Interviewer: The target is a DUF2274 domain-containing protein from Pseudomonadota: MTKLKLGPLSDDKPVKLTVELPAQLYRSLVDYGRLLAEPGSPPVEPLRLIIPMLERFIATDRGFAKARRSCPAIREQVSRT

The starting design is an 80-residue minibinder: SEEDEEMIALTLTMRSIGGLSPPVLSARLVVYLALLAAGRNIERARRFARRMARRLSREARRIARRTFRRRVREIRRAAQ

Backbone model:
Amino acid sequence: MTKLKLGPLSDDKPVKLTVELPAQLYRSLVDYGRLLAEPGSPPVEPLRLIIPMLERFIATDRGFAKARRSCPAIREQVSRT
Amino acid sequence: SEEDEEMIALTLTMRSIGGLSPPVLSARLVVYLALLAAGRNIERARRFARRMARRLSREARRIARRTFRRRVREIRRAAQ
């Protein structure tokens, strides 16, 4: 039986995060974005790099992955309701 | 001034990653960026993380401290 009137619940609201980072790191991201761009294309902006890098960092964090499997509270936090 | 490293404030708009709450996402971002900025200098990374965490909520700061300690332990184990 499908959900009633509520329909599919999208809980992926945008989240705003503000972080300060050292200027040297920002310049490194600018350089990295330039290396990612194909020749003749504009450089990839630093803001566009941070989210994929964070996603990769979280996905490759073996300590966190183990905690998710071993702890129902953490598993519930990852699961959608 | 020549005594403090210049900081740049960035605001990111993102969807939840892996179902993580905003405090958790913020904490992990701070730890990741601090370690990236400091290279292999753990004390420098700790200073960066502490400074970058000042704008976070109390909950996010607590999570960042715990996350930083865990990552340092993993780094030290990998160097053994």

How does it sit?

Designer: Its strand pairs with the target's strand, from Val15 to Leu21, through backbone hydrogen bonds. Its first helix and the preceding loop cover a largely hydrophobic target surface that includes Leu54, Phe57, Ile58 and Phe64. All structures and outcomes here are computed predictions, not measurements.

Interviewer: The first step is G19N/V24I, at binder positions with no steady target contact. Does it leave affinity intact?

Designer: No, predicted affinity drops sharply, and no reliable pose emerges. The loop may need glycine's flexibility, but the contacts don't explain the loss.

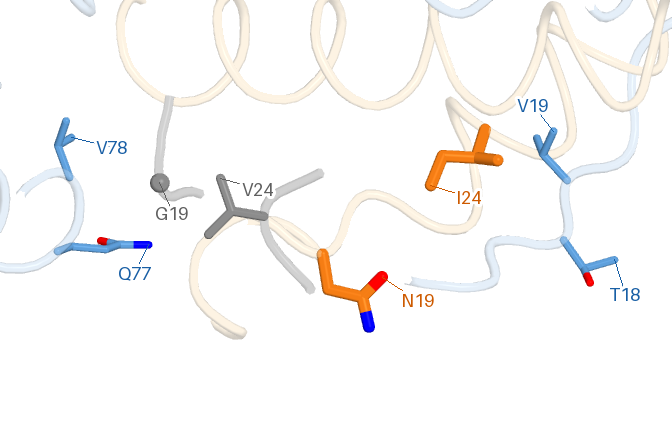
G19N/V24I on the earlier pose, with old side chains gray, new ones orange, and target Thr18, Val19, Gln77 and Val78 blue. Throughout, dashed lines are the polar contacts of just the one model drawn; the text counts only contacts that most of the models share.

Interviewer: Binder Glu5 has no lasting contact, while Leu12 pairs with target Leu17 and touches Ile50. Judge E5Q/L12F: does binding drop?

Designer: No, predicted binding holds steady. The phenylalanine also reaches target Val19, Leu47 and Ile51, but binder Leu20 loses target Ile58, perhaps offsetting that. The starting sequence remains the working design.

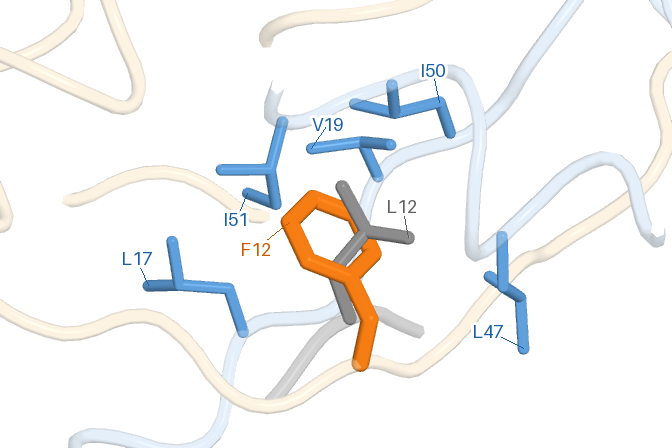
L12F among target Leu17, Val19, Leu47, Ile50 and Ile51.

Interviewer: Binder Ile8 pairs with target Leu21 and rests against Ala23 and Tyr26. Would I8E leave binding unaffected?

Designer: No, predicted binding falls steeply, with no dependable pose. Glutamate probably brings a charge where a nonpolar side chain is needed.

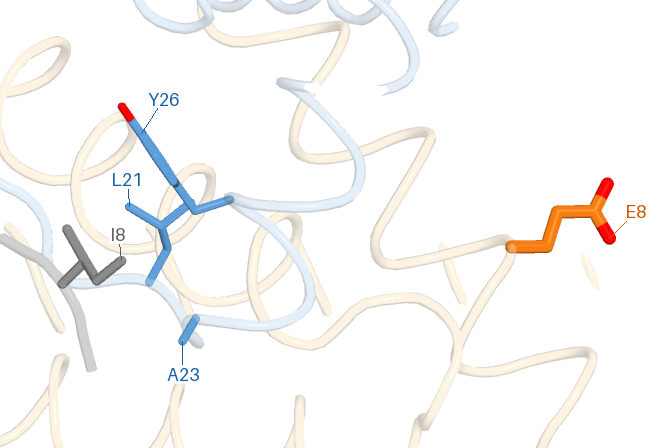
I8E on the earlier pose, beside target Leu21, Ala23 and Tyr26.

Interviewer: Binder Leu12 touches target Ile50, and binder Leu29 meets target Val19 and Leu54. Does L12F/L29F enhance affinity?

Designer: No, modelled affinity is comparable, so neither is kept. Binder Phe12 adds target Val19 and Ile51, while Phe29 trades target Val19 for Ile50. The extra bulk seems only to rearrange the packing.

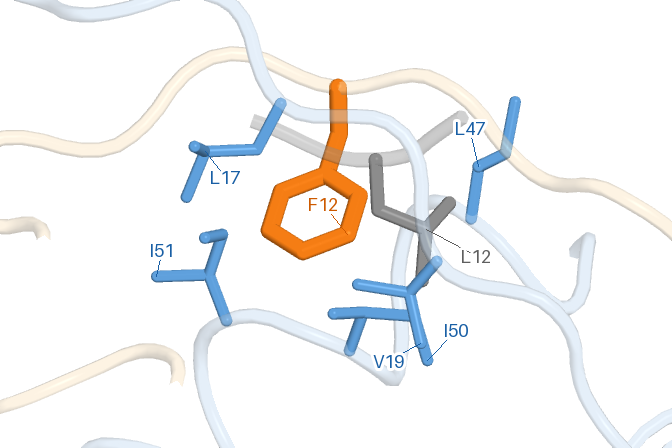
L12F with target Leu17, Val19, Leu47, Ile50 and Ile51.

Interviewer: Binder Leu25 only grazes target Leu17 and Ile58. Is L25K neutral?

Designer: No, it's predicted to be highly detrimental, leaving no convincing pose. Light as the contact is, those hydrophobic surroundings probably suit a charge poorly.

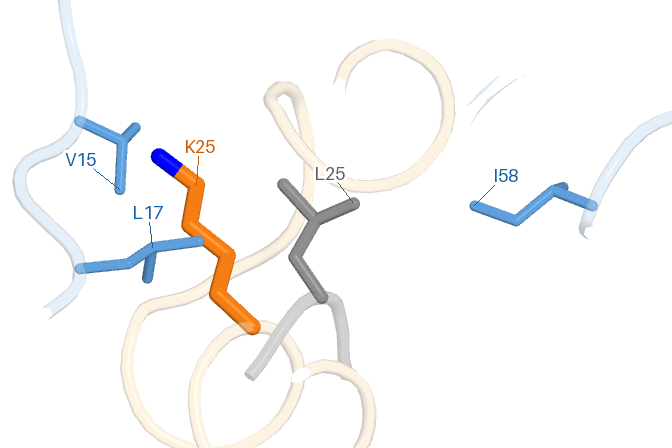
L25K on the earlier pose, near target Val15, Leu17 and Ile58.

Interviewer: Binder Arg15 hydrogen-bonds to the backbone of target Asp12, and binder Met52 lies against target Glu20. Would R15E/M52V hurt binding?

Designer: Yes, it's predicted to hurt badly, and the binder has no clear placement. Reversing the charge near an aspartate could be responsible, as could putting a short, branched valine in a helix.

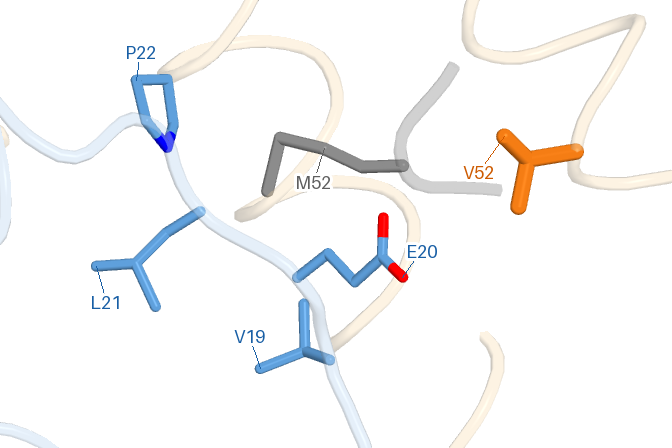
M52V on the earlier pose, by target Val19, Glu20, Leu21 and Pro22.

Interviewer: L12I/R28F changes the leucine against target Ile50 and an arginine that touches target Ile58 and forms a salt bridge with Asp61. Is affinity intact?

Designer: Predicted affinity actually increases greatly, and this becomes the working design. Binder Ile12 keeps its backbone pairing and meets target Leu47 and Ile51. Binder Phe28 lies against target Phe57, Ile58, Asp61 and Phe64. Covering that aromatic patch may outweigh the salt bridge, though neither mutation is isolated.

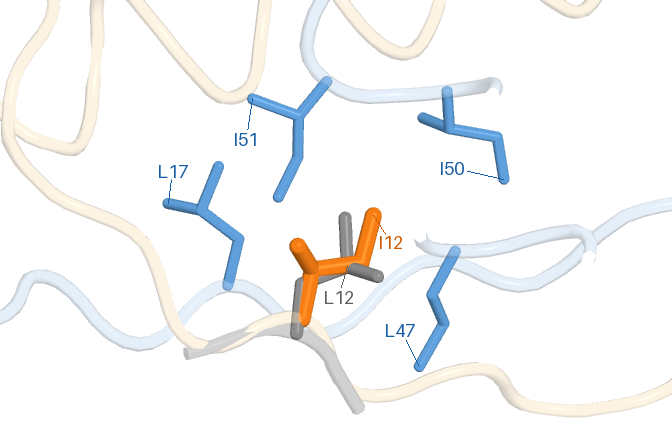
L12I among target Leu17, Leu47, Ile50 and Ile51.

Interviewer: Binder Ile17 contacts target Leu54, Glu55 and Ile58, and binder Tyr32 contacts target Met53 and Phe57. Does binding drop with I17L/Y32L?

Designer: Yes, predicted binding drops heavily, with no trustworthy pose. Both replacements are hydrophobic, so shape may be the problem, at either position.

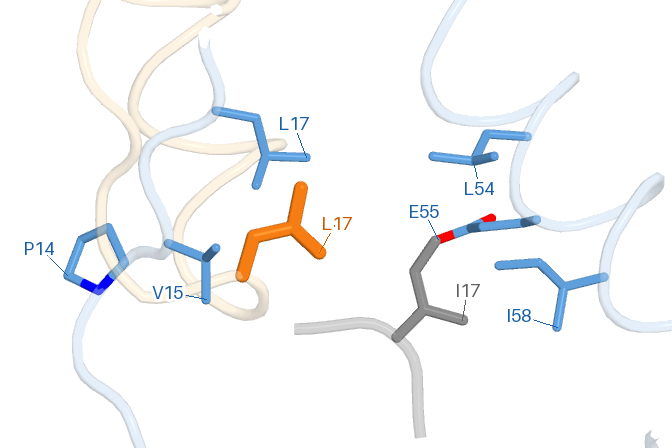
I17L on the earlier pose, with target residues including Leu54, Glu55 and Ile58.

Interviewer: Binder Leu25 now sits against target Leu17. Would L25P leave binding unaffected?

Designer: No, expected binding is far weaker, and no pose is convincing. Proline lacks the backbone hydrogen a helix needs and probably distorts this one.

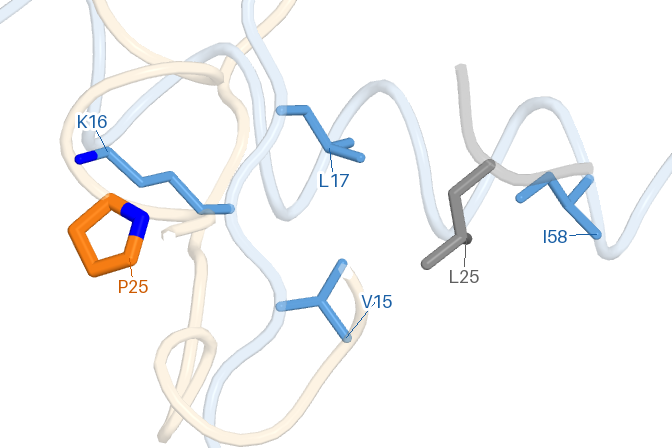
L25P on the earlier pose, near target Val15, Lys16, Leu17 and Ile58.

Interviewer: Binder Ser26 just brushes target Leu17. Does S26A improve on the working design?

Designer: No, computed affinity is comparable, and serine stays. Alanine brushes the same residue, suggesting the hydroxyl contributes little.

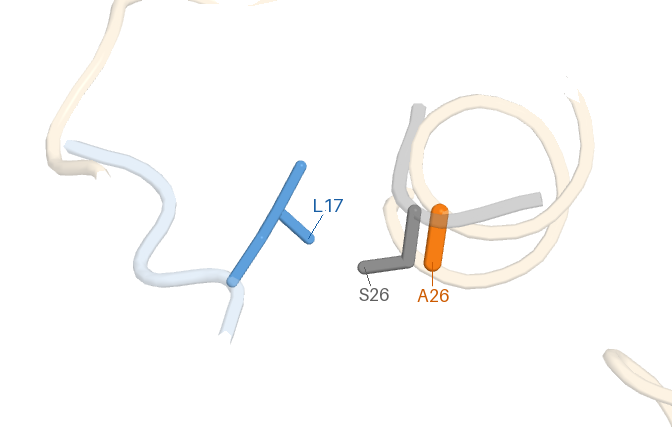
S26A beside target Leu17.

Interviewer: Binder Glu6 makes a backbone hydrogen bond with target Ala23, and binder Leu20 covers target Ile58 and Phe64. Is E6V/L20E neutral?

Designer: No, it's strongly detrimental in the prediction. Valine preserves the old contacts. The new glutamate forms a salt bridge with target Arg68 but leaves Ile58, as does binder Ile17. Lost hydrophobic cover plausibly costs more than the bridge repays, though valine may contribute.

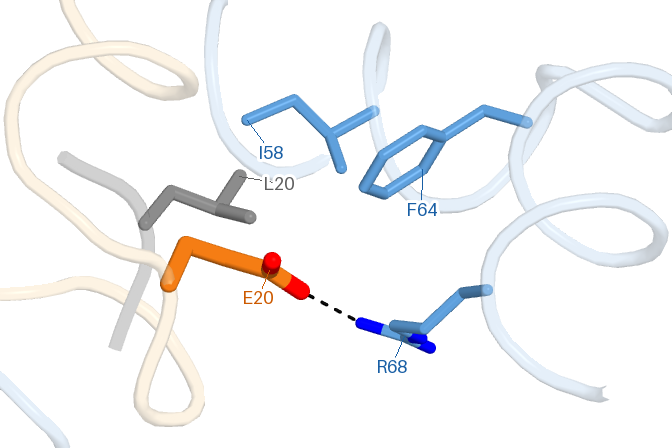
L20E with target Ile58, Phe64 and Arg68.

Interviewer: Binder Thr13 lightly touches target Pro14, Val15, Lys16 and Ile51. Would T13L hurt?

Designer: Yes, it's predicted to hurt severely, leaving no reliable pose. Such faint contacts don't explain that, but threonine's branching near the backbone may support the strand.

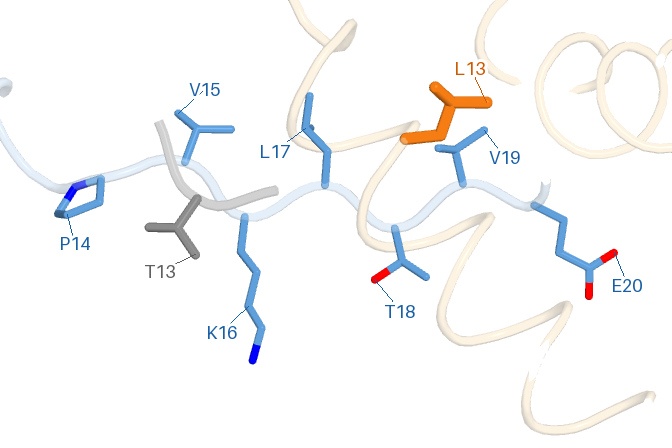
T13L on the earlier pose, alongside target Pro14 through Glu20.

Interviewer: Binder Phe28 covers target Phe57, Ile58, Asp61 and Phe64, and binder Leu29 meets target Val19 and Leu54. Does F28L/L29I leave affinity intact?

Designer: Yes, predicted affinity is intact, though the pair isn't adopted. The leucine retains target Ile58 and Phe64, and the isoleucine meets target Leu17 and Leu54. Binder Tyr32 gains contacts, including a hydrogen bond to target Asp61, which may compensate for the missing ring.

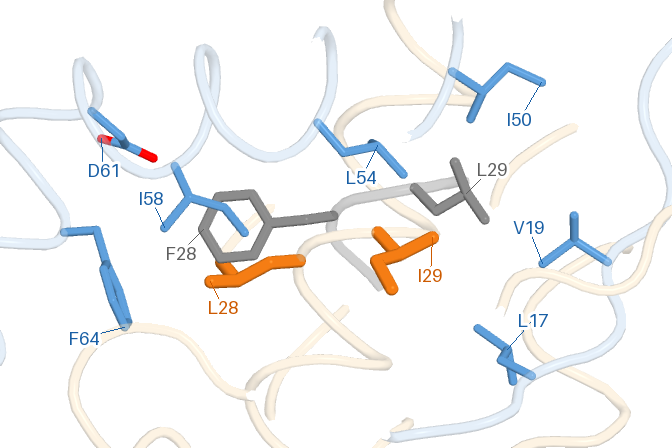
F28L/L29I with target residues including Leu17, Leu54, Ile58 and Phe64.

Interviewer: Judge S26H, replacing the serine that skims target Leu17: does binding drop?

Designer: No, predicted binding climbs, and the mutation joins the working design. Histidine settles against target Leu17 and hydrogen-bonds to the backbone of Thr18. Its longer reach probably supplies what serine and alanine cannot.

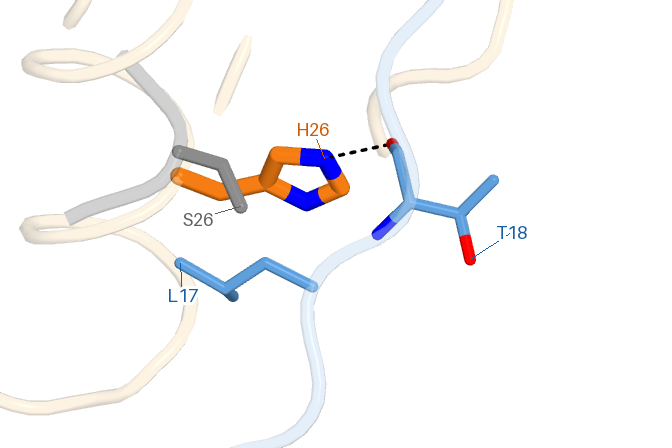
S26H beside target Leu17 and Thr18.

Interviewer: Binder Glu6 bonds to the backbone of target Ala23, and binder Tyr32 rests on target Met53 and Phe57. Would E6P/Y32L leave binding unaffected?

Designer: No, modelled binding rises, and both carry forward. Proline keeps the backbone bond and may stiffen the loop, while leucine keeps tyrosine's partners and adds target Leu54. Either could help. This also points to I17L as the trouble in I17L/Y32L, although the surrounding sequence differs.

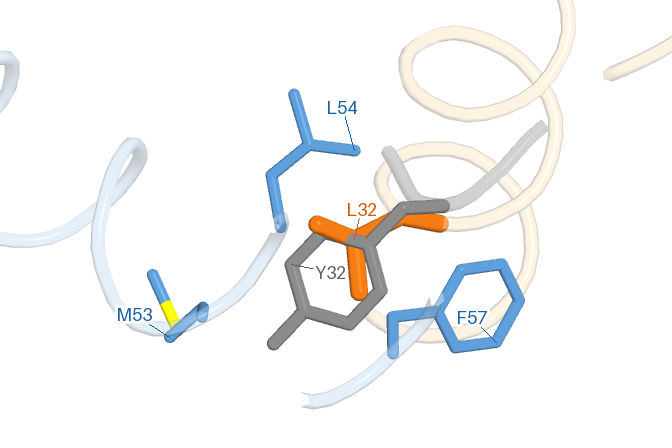
Y32L against target Met53, Leu54 and Phe57.

Interviewer: Binder Met7 lies along target Glu20, Leu21 and Pro22. Does M7W enhance affinity?

Designer: No, predicted affinity is comparable, so methionine stays. Tryptophan touches the same residues, apparently gaining little from its size.

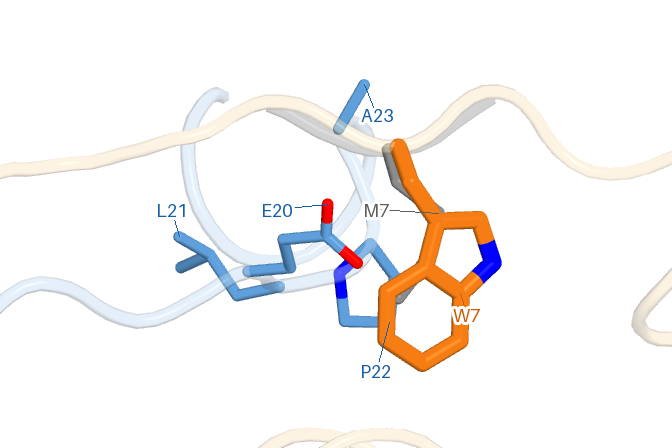
M7W alongside target Glu20, Leu21, Pro22 and Ala23.

Interviewer: Binder Leu29 meets target Leu17, Val19 and Leu54. Binder Arg71 touches target Phe57 and hydrogen-bonds to Thr60. Is L29Y/R71P neutral?

Designer: No, it's predicted to be very damaging, with no credible pose. Phenylalanine is tolerated at binder position 29 in an earlier pair, so a buried hydroxyl or a proline-disrupted helix seems likelier than bulk alone.

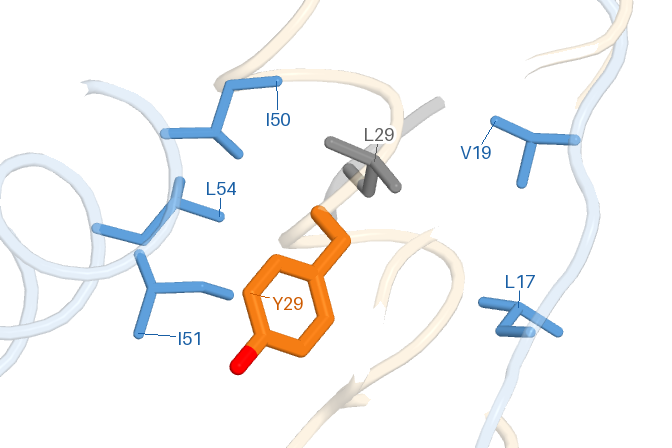
L29Y on the earlier pose, among target Leu17, Val19, Ile50, Ile51 and Leu54.

Interviewer: Binder Leu25 now touches target Val15, and binder Leu36 touches the target's own Leu25. Would L25M/L36E hurt binding?

Designer: No, the prediction shows no real effect, and the working design stands. Methionine keeps target Val15 and adds Leu17, while glutamate touches target Leu25 and Met53, perhaps leaving its charged tip in water.

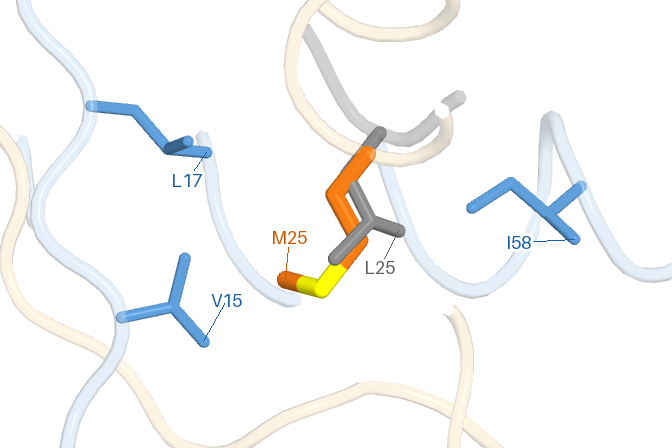
L25M near target Val15, Leu17 and Ile58.

Interviewer: Which design comes out best?

Designer: The one carrying E6P/L12I/S26H/R28F/Y32L, predicted to bind far better than the start, with a confidently modelled interface: SEEDEPMIALTITMRSIGGLSPPVLHAFLVVLLALLAAGRNIERARRFARRMARRLSREARRIARRTFRRRVREIRRAAQ

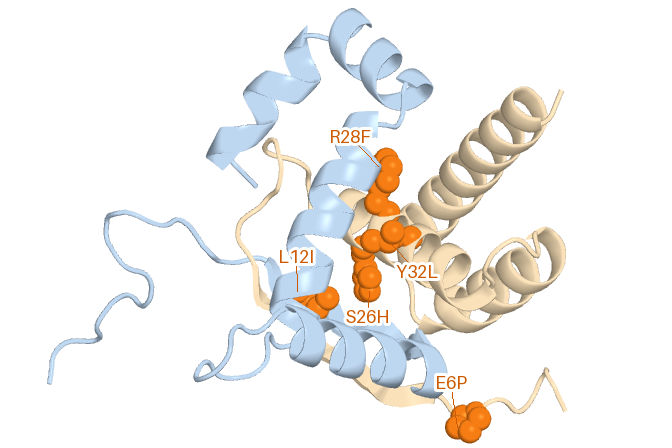
The final complex, with the target pale blue, the binder pale orange and side chains changed from the start as orange spheres.

Interviewer: What does this target want from a binder?

Designer: The predictions favor a strand paired with the target's, bearing hydrophobic side chains at binder positions 8, 10, 12 and 14 and keeping threonine at 13. They favor nonpolar cover over target Leu54, Phe57, Ile58 and Phe64, supplied by binder Ile17, Leu20, Phe28, Leu29 and Leu32. Histidine at binder position 26, reaching the target's strand, is the one gain traceable to a single mutation.

They disfavor charge at binder positions 8 and 25, and probably 20, as well as proline within the first helix. Larger rings at binder positions 7, 12 and 29 bring no evident benefit. Lightly touching residues deserve care too, since replacing binder Thr13 or Leu25 can undo the whole predicted complex.